Nanobody design against a DUF503 domain-containing protein

The target is a DUF503 domain-containing protein from an Acidobacteriota bacterium.

Target sequence: MRSRVVTFSFRTDVSGERQDQILNEIAGWKQIEGASHLNRDAKLGLLQRLCYAYVSHDADTDDVVRRLNEFPEIETASEPPRRHL

Starting nanobody, numbered sequentially along the chain: QVQLQESGGGLVQPGGSLRLSCTASESSFTPVNMGWYRQISGKERELVARILSDGSFTDYSDSVKGRFTITRDNTKNTVYLQMNSLKRGDTAVYYCNALAFLGIIELDIWGQGTQVTVSS

Every structure and effect described here is a prediction, and none rests on measured binding.

1. What does arginine in place of Glu106, in CDR3, do to the starting nanobody, which has no reliable pose and so no assignable contacts? Result: the charge reversal ranks lower, and the pose stays uncertain. The starting sequence remains the template, the best design so far, on which each step builds.

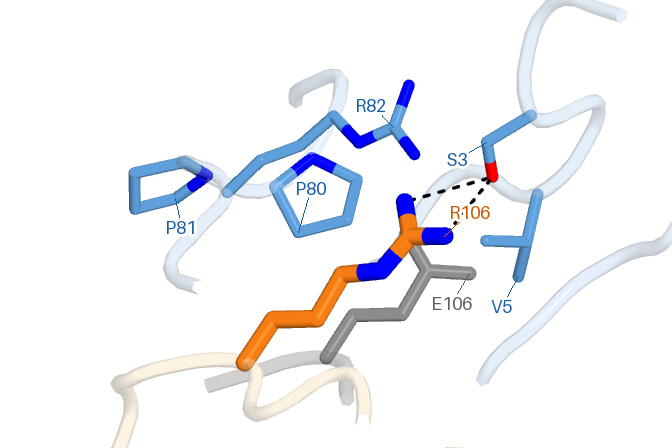
Arginine (orange) in place of Glu106 (gray), with target Ser3, Val5, Pro80, Pro81 and Arg82 (blue). Each close-up shows one of several predicted models, with close polar atoms joined by dashes; only those that persist from model to model count as bonds in the text.

2. How do two CDR3 substitutions fare together, phenylalanine in place of Leu99 and methionine in place of Ile105? Result: a predicted loss. No dependable pose emerges, and the two effects cannot be separated.

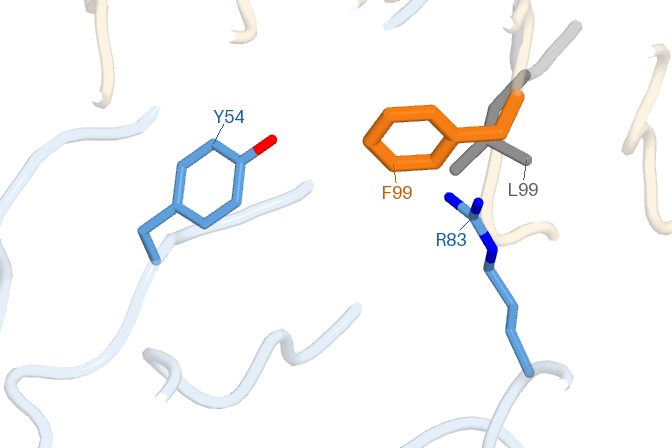
Phenylalanine in place of Leu99, with target Tyr54 and Arg83, the old binder overlaid on the new pose.

3. What about arginine in place of Val32, a long, charged side chain for a small hydrophobic one in CDR1? Result: predicted affinity decreases. With the pose unresolved, no contact explains why.

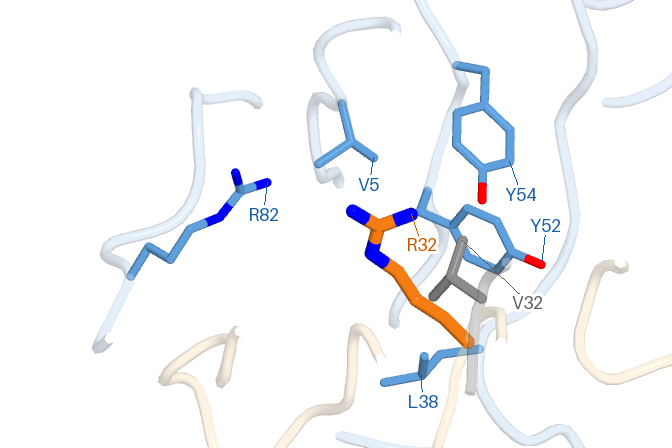
Arginine in place of Val32, with target Leu38, Tyr52 and Tyr54.

4. And tyrosine in place of Arg50, trading a CDR2 charge for an aromatic ring? Result: this is predicted to be damaging, and the binding mode remains unclear.

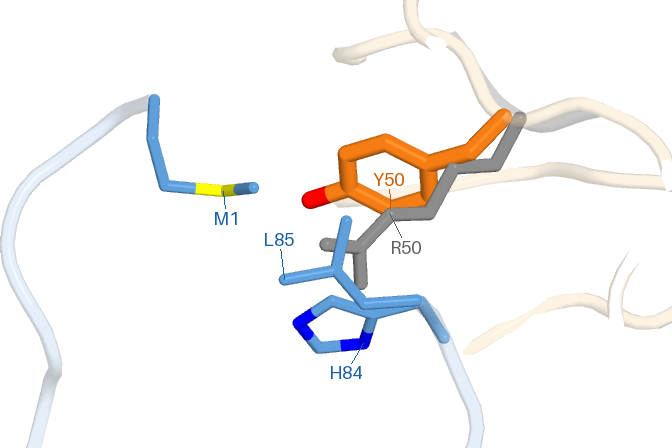
Tyrosine in place of Arg50, with target Met1, His84 and Leu85, the old binder overlaid.

5. What follows from glycine in place of Arg50, together with tyrosine in place of Asp108 in CDR3? Result: the design ranks lower. Two charges are gone, but there is no trustworthy interface on which to judge either.

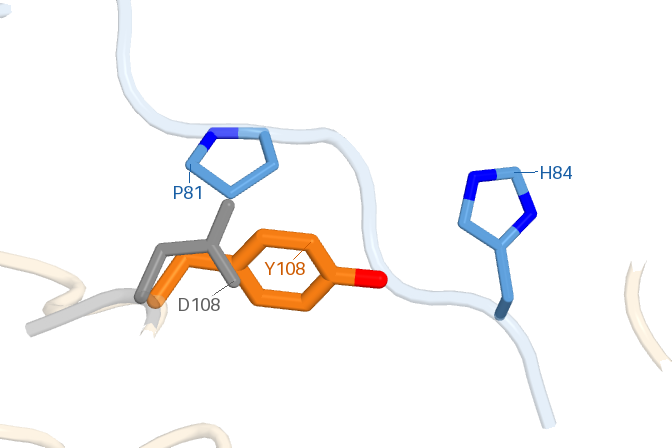
Tyrosine in place of Asp108, with target Pro81 and His84, the old binder overlaid.

6. Does one added hydroxyl matter, with tyrosine in place of Phe101 in CDR3? Result: the variant is expected to be a weaker binder, still without a settled pose.

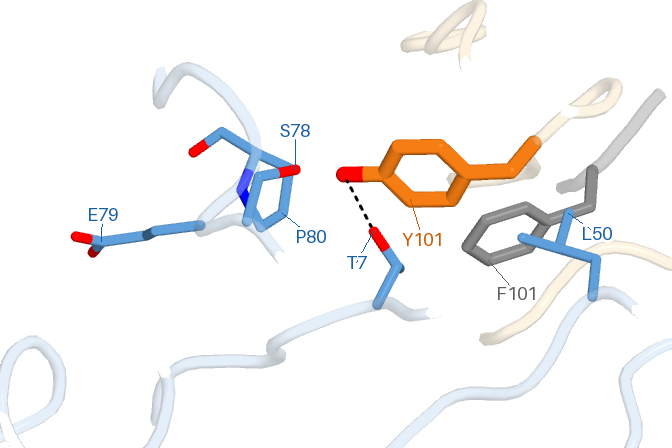
Tyrosine in place of Phe101, with target Thr7, Leu50 and Pro80, the old binder overlaid.

7. How does CDR2 take proline in place of Arg50 and glycine in place of Leu52? Result: a predicted loss, with the pose undetermined. Both new residues tend to destabilize strands, which may contribute.

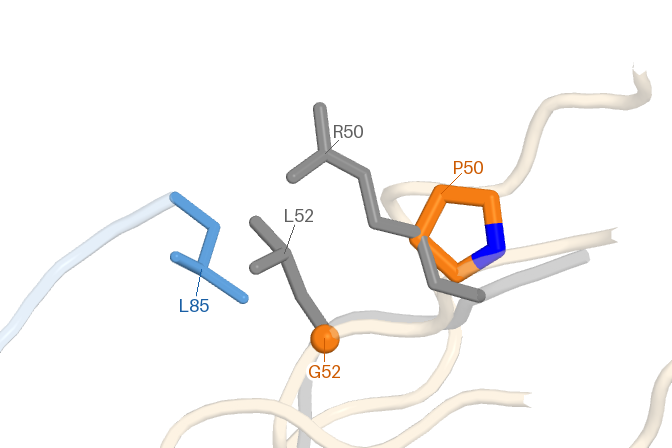
Proline in place of Arg50 and glycine in place of Leu52, with target Leu85, the old binder overlaid.

8. What happens when a CDR3 side chain shrinks, with alanine in place of Leu107? Result: predicted affinity decreases, and no reliable contacts account for it. The template is still the starting sequence.

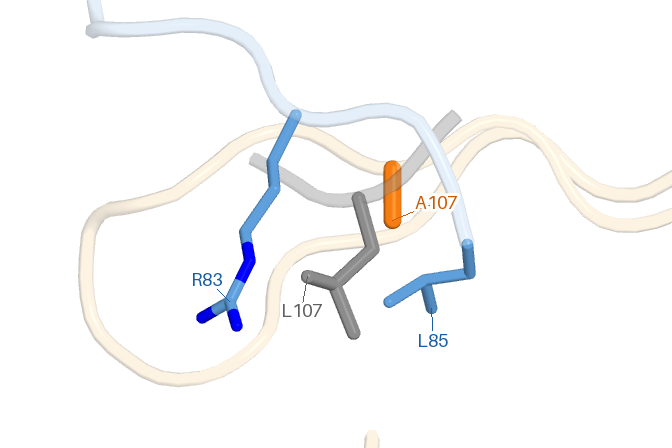
Alanine in place of Leu107, with target Arg83 and Leu85.

9. What of methionine in place of Asn33, in CDR1, with leucine in place of Gly103, in CDR3? Result: the pair ranks higher and becomes the template. A credible pose appears, with Met33 resting against target Tyr54 and Leu103 grazing target Leu47 and Leu50. Added hydrophobic surface plausibly helps, though this step cannot divide the credit.

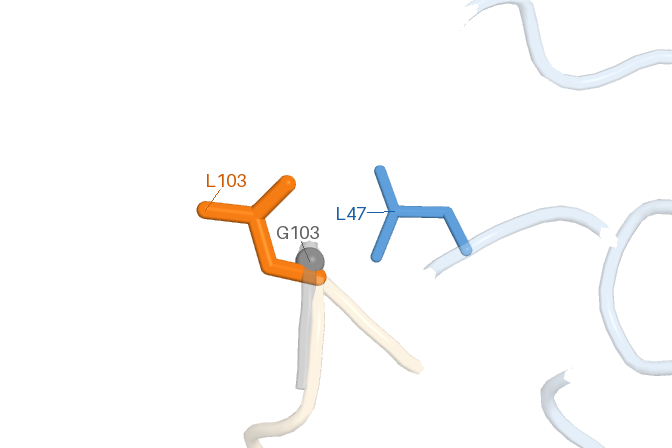
Leucine in place of Gly103, with target Leu47.

10. In the template's CDR3, Phe101 nestles among target Val5, Thr7, Leu38 and Pro80, while Ile105 lies against target Arg83. What do methionine in place of Phe101 and aspartate in place of Ile105 bring? Result: a large predicted loss. The pose becomes uncertain again. Giving up either the ring or the isoleucine's nonpolar contact could be responsible.

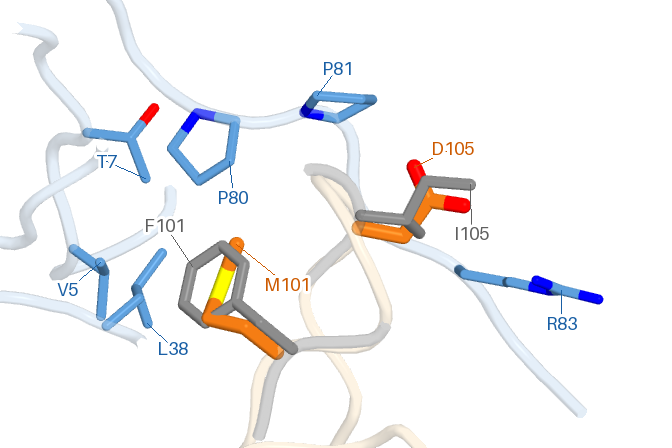
Methionine in place of Phe101 and aspartate in place of Ile105, with target Val5, Thr7, Leu38, Pro80 and Arg83.

11. How does that same patch around target Val5 and Leu38 receive tryptophan in place of Phe101, alone? Result: the design ranks far lower and loses its defined pose. Since tyrosine also fares worse here, the site probably suits a plain phenyl ring without extra bulk or polarity.

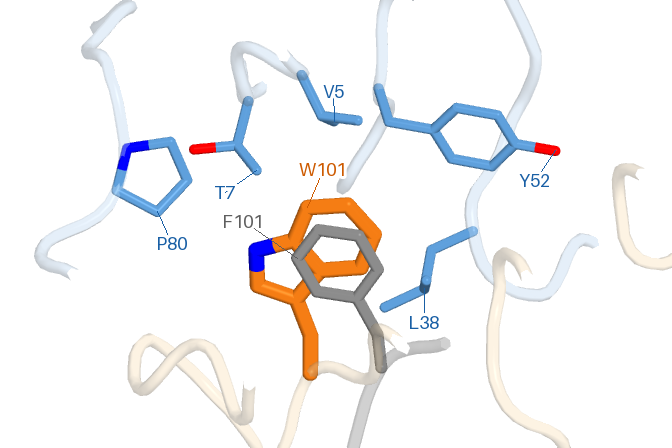
Tryptophan in place of Phe101, with target Val5, Thr7, Leu38, Tyr52 and Pro80.

12. Phe57, in CDR2, leans on target Glu33. What about tyrosine in place of Phe57, with leucine in place of Phe101 at the Val5 patch? Result: predicted affinity decreases sharply, and no clear pose survives. Leucine may fill the patch poorly, but Tyr57 could share the blame.

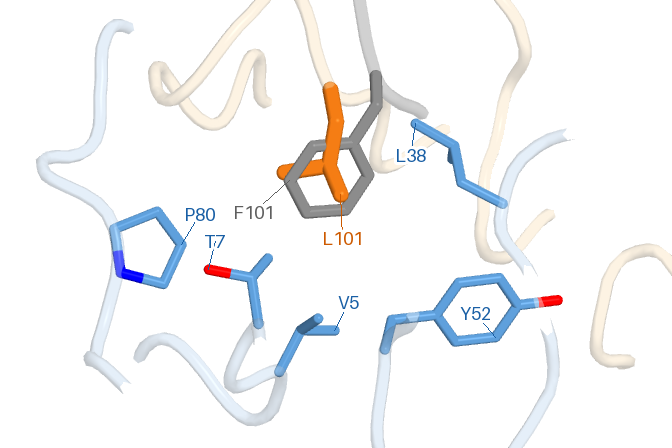
Leucine in place of Phe101, with target Val5, Thr7, Leu38, Tyr52 and Pro80.

13. Leu99, in CDR3, contacts target Val5. What does a charge do here, with glutamate in place of Leu99? Result: a predicted gain, which is carried forward. Glu99 lies against target Tyr54 and hydrogen bonds to it, while binder Glu106 picks up contact with Val5. The likely benefit is a polar bond that leucine cannot form.

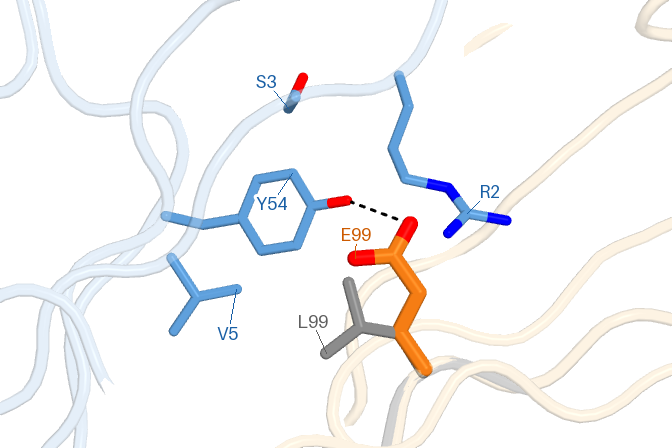
Glutamate in place of Leu99, with target Ser3, Val5 and Tyr54.

14. In CDR1, Thr30 touches target Leu38, and Met33 touches target Tyr54. How do arginine in place of Thr30 and leucine in place of Met33 fare? Result: the pair is predicted to be severely damaging. Arg30 finds no lasting partner. Leu33 still meets Tyr54, as binder Phe57 now does, but binder Glu99 leaves that tyrosine for a salt bridge with target Arg82. This rearrangement may be costly, and either substitution could cause it.

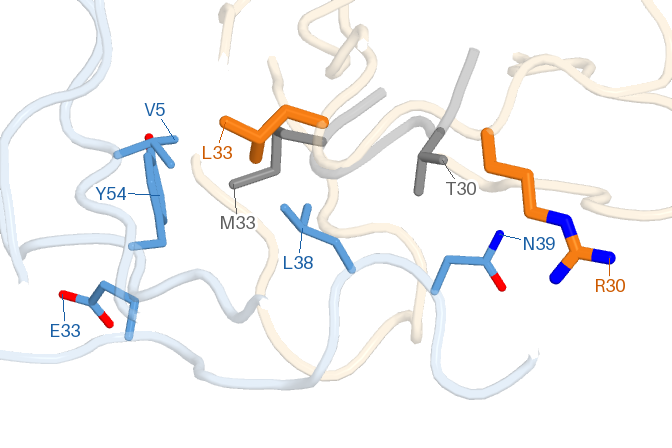
Arginine in place of Thr30 and leucine in place of Met33, with target Leu38, Asn39 and Tyr54.

15. Leu107, in CDR3, sits against target Leu85. What changes with tyrosine in place of Leu107? Result: predicted affinity increases, and the template takes on the substitution. Tyr107 reaches target Arg83 as well as Leu85, although binder Glu106 loses its packing against target Arg82. A broad ring probably covers more of this stretch, consistent with the loss for alanine.

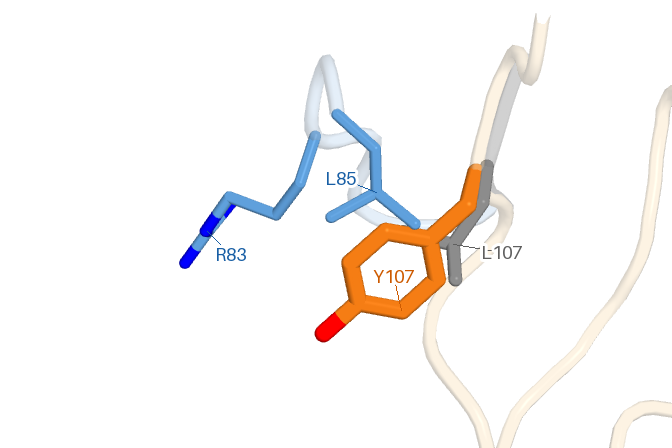
Tyrosine in place of Leu107, with target Arg83 and Leu85.

16. What if the side chain against target Tyr54 reverts, with asparagine in place of Met33? Result: the variant is expected to be a much weaker binder. Asn33 still touches Tyr54, but binder Leu52 loses target Gly34 and Tyr52, and binder Ile105 loses target Arg82. New contacts, including bonds from binder Arg50 to target Ser3 and Glu33, do not compensate. This isolates Met33 as important, perhaps because its long nonpolar chain seats the neighboring loops.

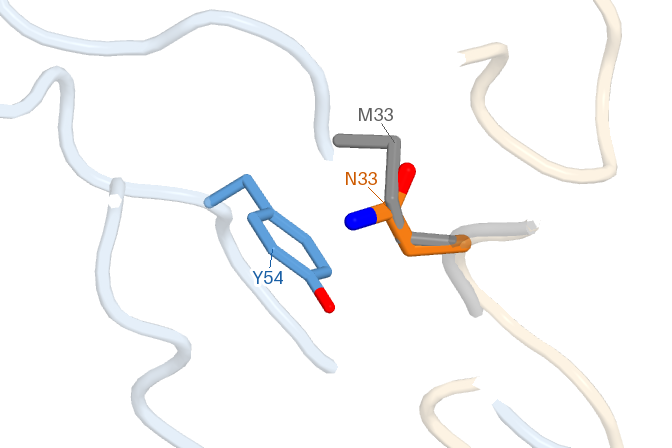
Asparagine in place of Met33, with target Tyr54.

17. Ile105, in CDR3, runs along target Pro81, Arg82 and Arg83. What is the effect of valine in place of Ile105? Result: it is predicted to be tolerated, ranking about level, and the template keeps isoleucine. Val105 holds the same contacts, and binder Ile104 now meets Pro81. The extra methyl group seems dispensable.

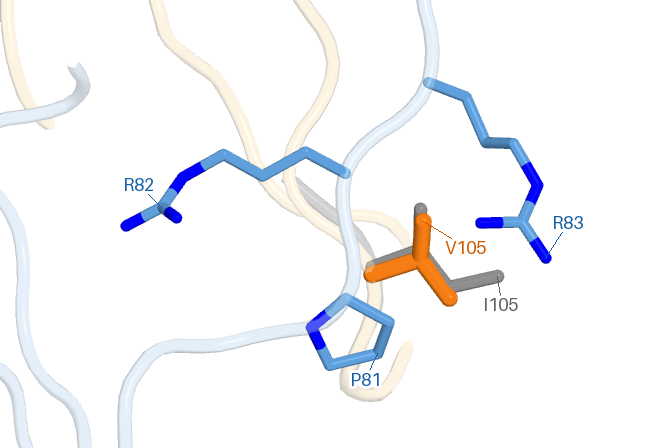
Valine in place of Ile105, with target Pro81, Arg82 and Arg83.

18. Asp54, in CDR2, only brushes target Ala35, Ser36 and Tyr52. What comes of threonine in place of Asp54? Result: the design ranks higher and becomes the template. Thr54 is similarly peripheral, also skimming target Gly34, but binder Ser56 gains a hydrogen bond to the backbone of target Glu33. Binder Glu99 gives up its packing on target Tyr54. Removing a negative charge near Glu33 may let CDR2 settle better.

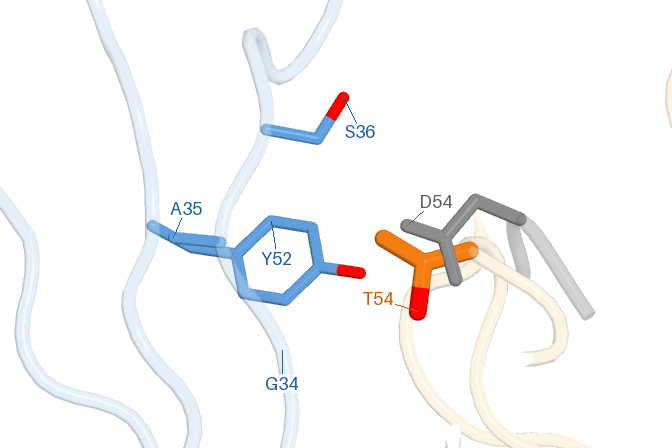
Threonine in place of Asp54, with target Gly34, Ala35, Ser36 and Tyr52.

19. Arg50 makes faint contact with target Met1 and Tyr54, and Ile105 rests on target Pro81 and Arg83. What about aspartate in place of Arg50 with leucine in place of Ile105? Result: a large predicted loss. Asp50 has no persistent partner, while Leu105 keeps the isoleucine's contacts. Binder Glu106 gains target Pro80, but binder Glu99 loses its packing on target Ser3, and binder Asp108 its backbone hydrogen bond with Arg83. Charge reversal or altered branching could each disturb the fit.

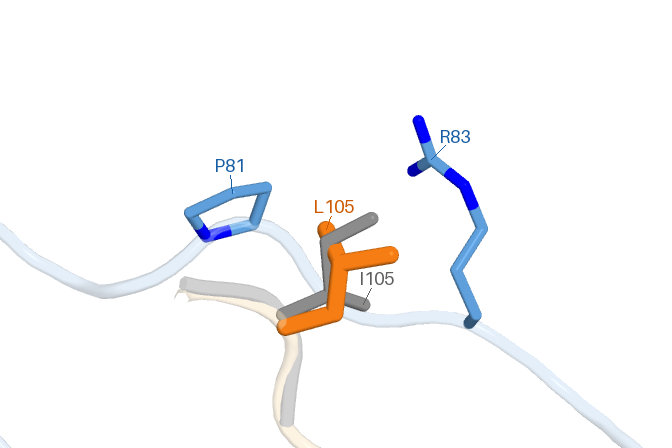
Leucine in place of Ile105, with target Pro81 and Arg83.

The best design is the template from step 18, carrying Met33, Thr54, Glu99, Leu103 and Tyr107. It ranks far higher than the start and has a confidently predicted interface.

Final sequence: QVQLQESGGGLVQPGGSLRLSCTASESSFTPVMMGWYRQISGKERELVARILSTGSFTDYSDSVKGRFTITRDNTKNTVYLQMNSLKRGDTAVYYCNAEAFLLIIEYDIWGQGTQVTVSS

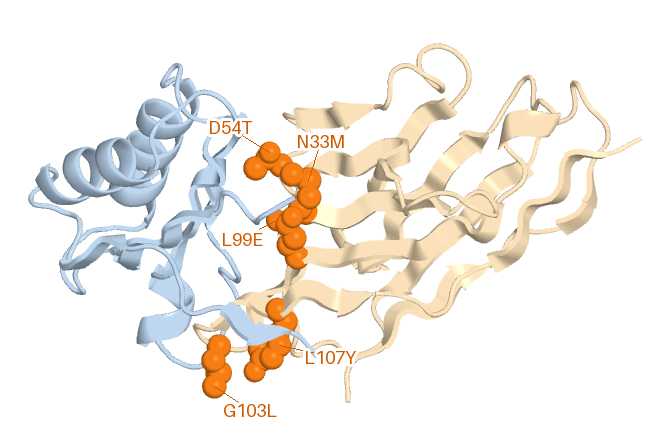
The final complex, with the target pale blue, the binder pale orange and side chains that differ from the start as orange spheres.

What does this target want? The predictions favor a CDR3 that runs strand-like along its C-terminal stretch, with binder Glu106 and Asp108 making backbone hydrogen bonds to target Pro81 and Arg83. Glu106 also forms a salt bridge with target Arg82. Beside it, they favor isoleucine or valine at binder position 105 and tyrosine at 107, which joins binder Ile109 against target Leu85.

On the target's strands, the models prefer binder Phe101 in the Val5, Thr7, Leu38 and Pro80 patch, binder Met33 against Tyr54, and binder Glu99 hydrogen bonding to Ser3 and Tyr54. Binder Val32, Leu52 and Ser53 engage target Tyr52, Ser56 and Phe57 meet target Glu33, and neutral threonine is preferred to aspartate at binder position 54. Leu103 is never tested alone.

The predictions argue against larger or more polar rings at binder position 101, asparagine at 33, alanine at 107 and arginine at 32 or 106. Every design replacing Arg50 also ranks lower, though most carry a second substitution.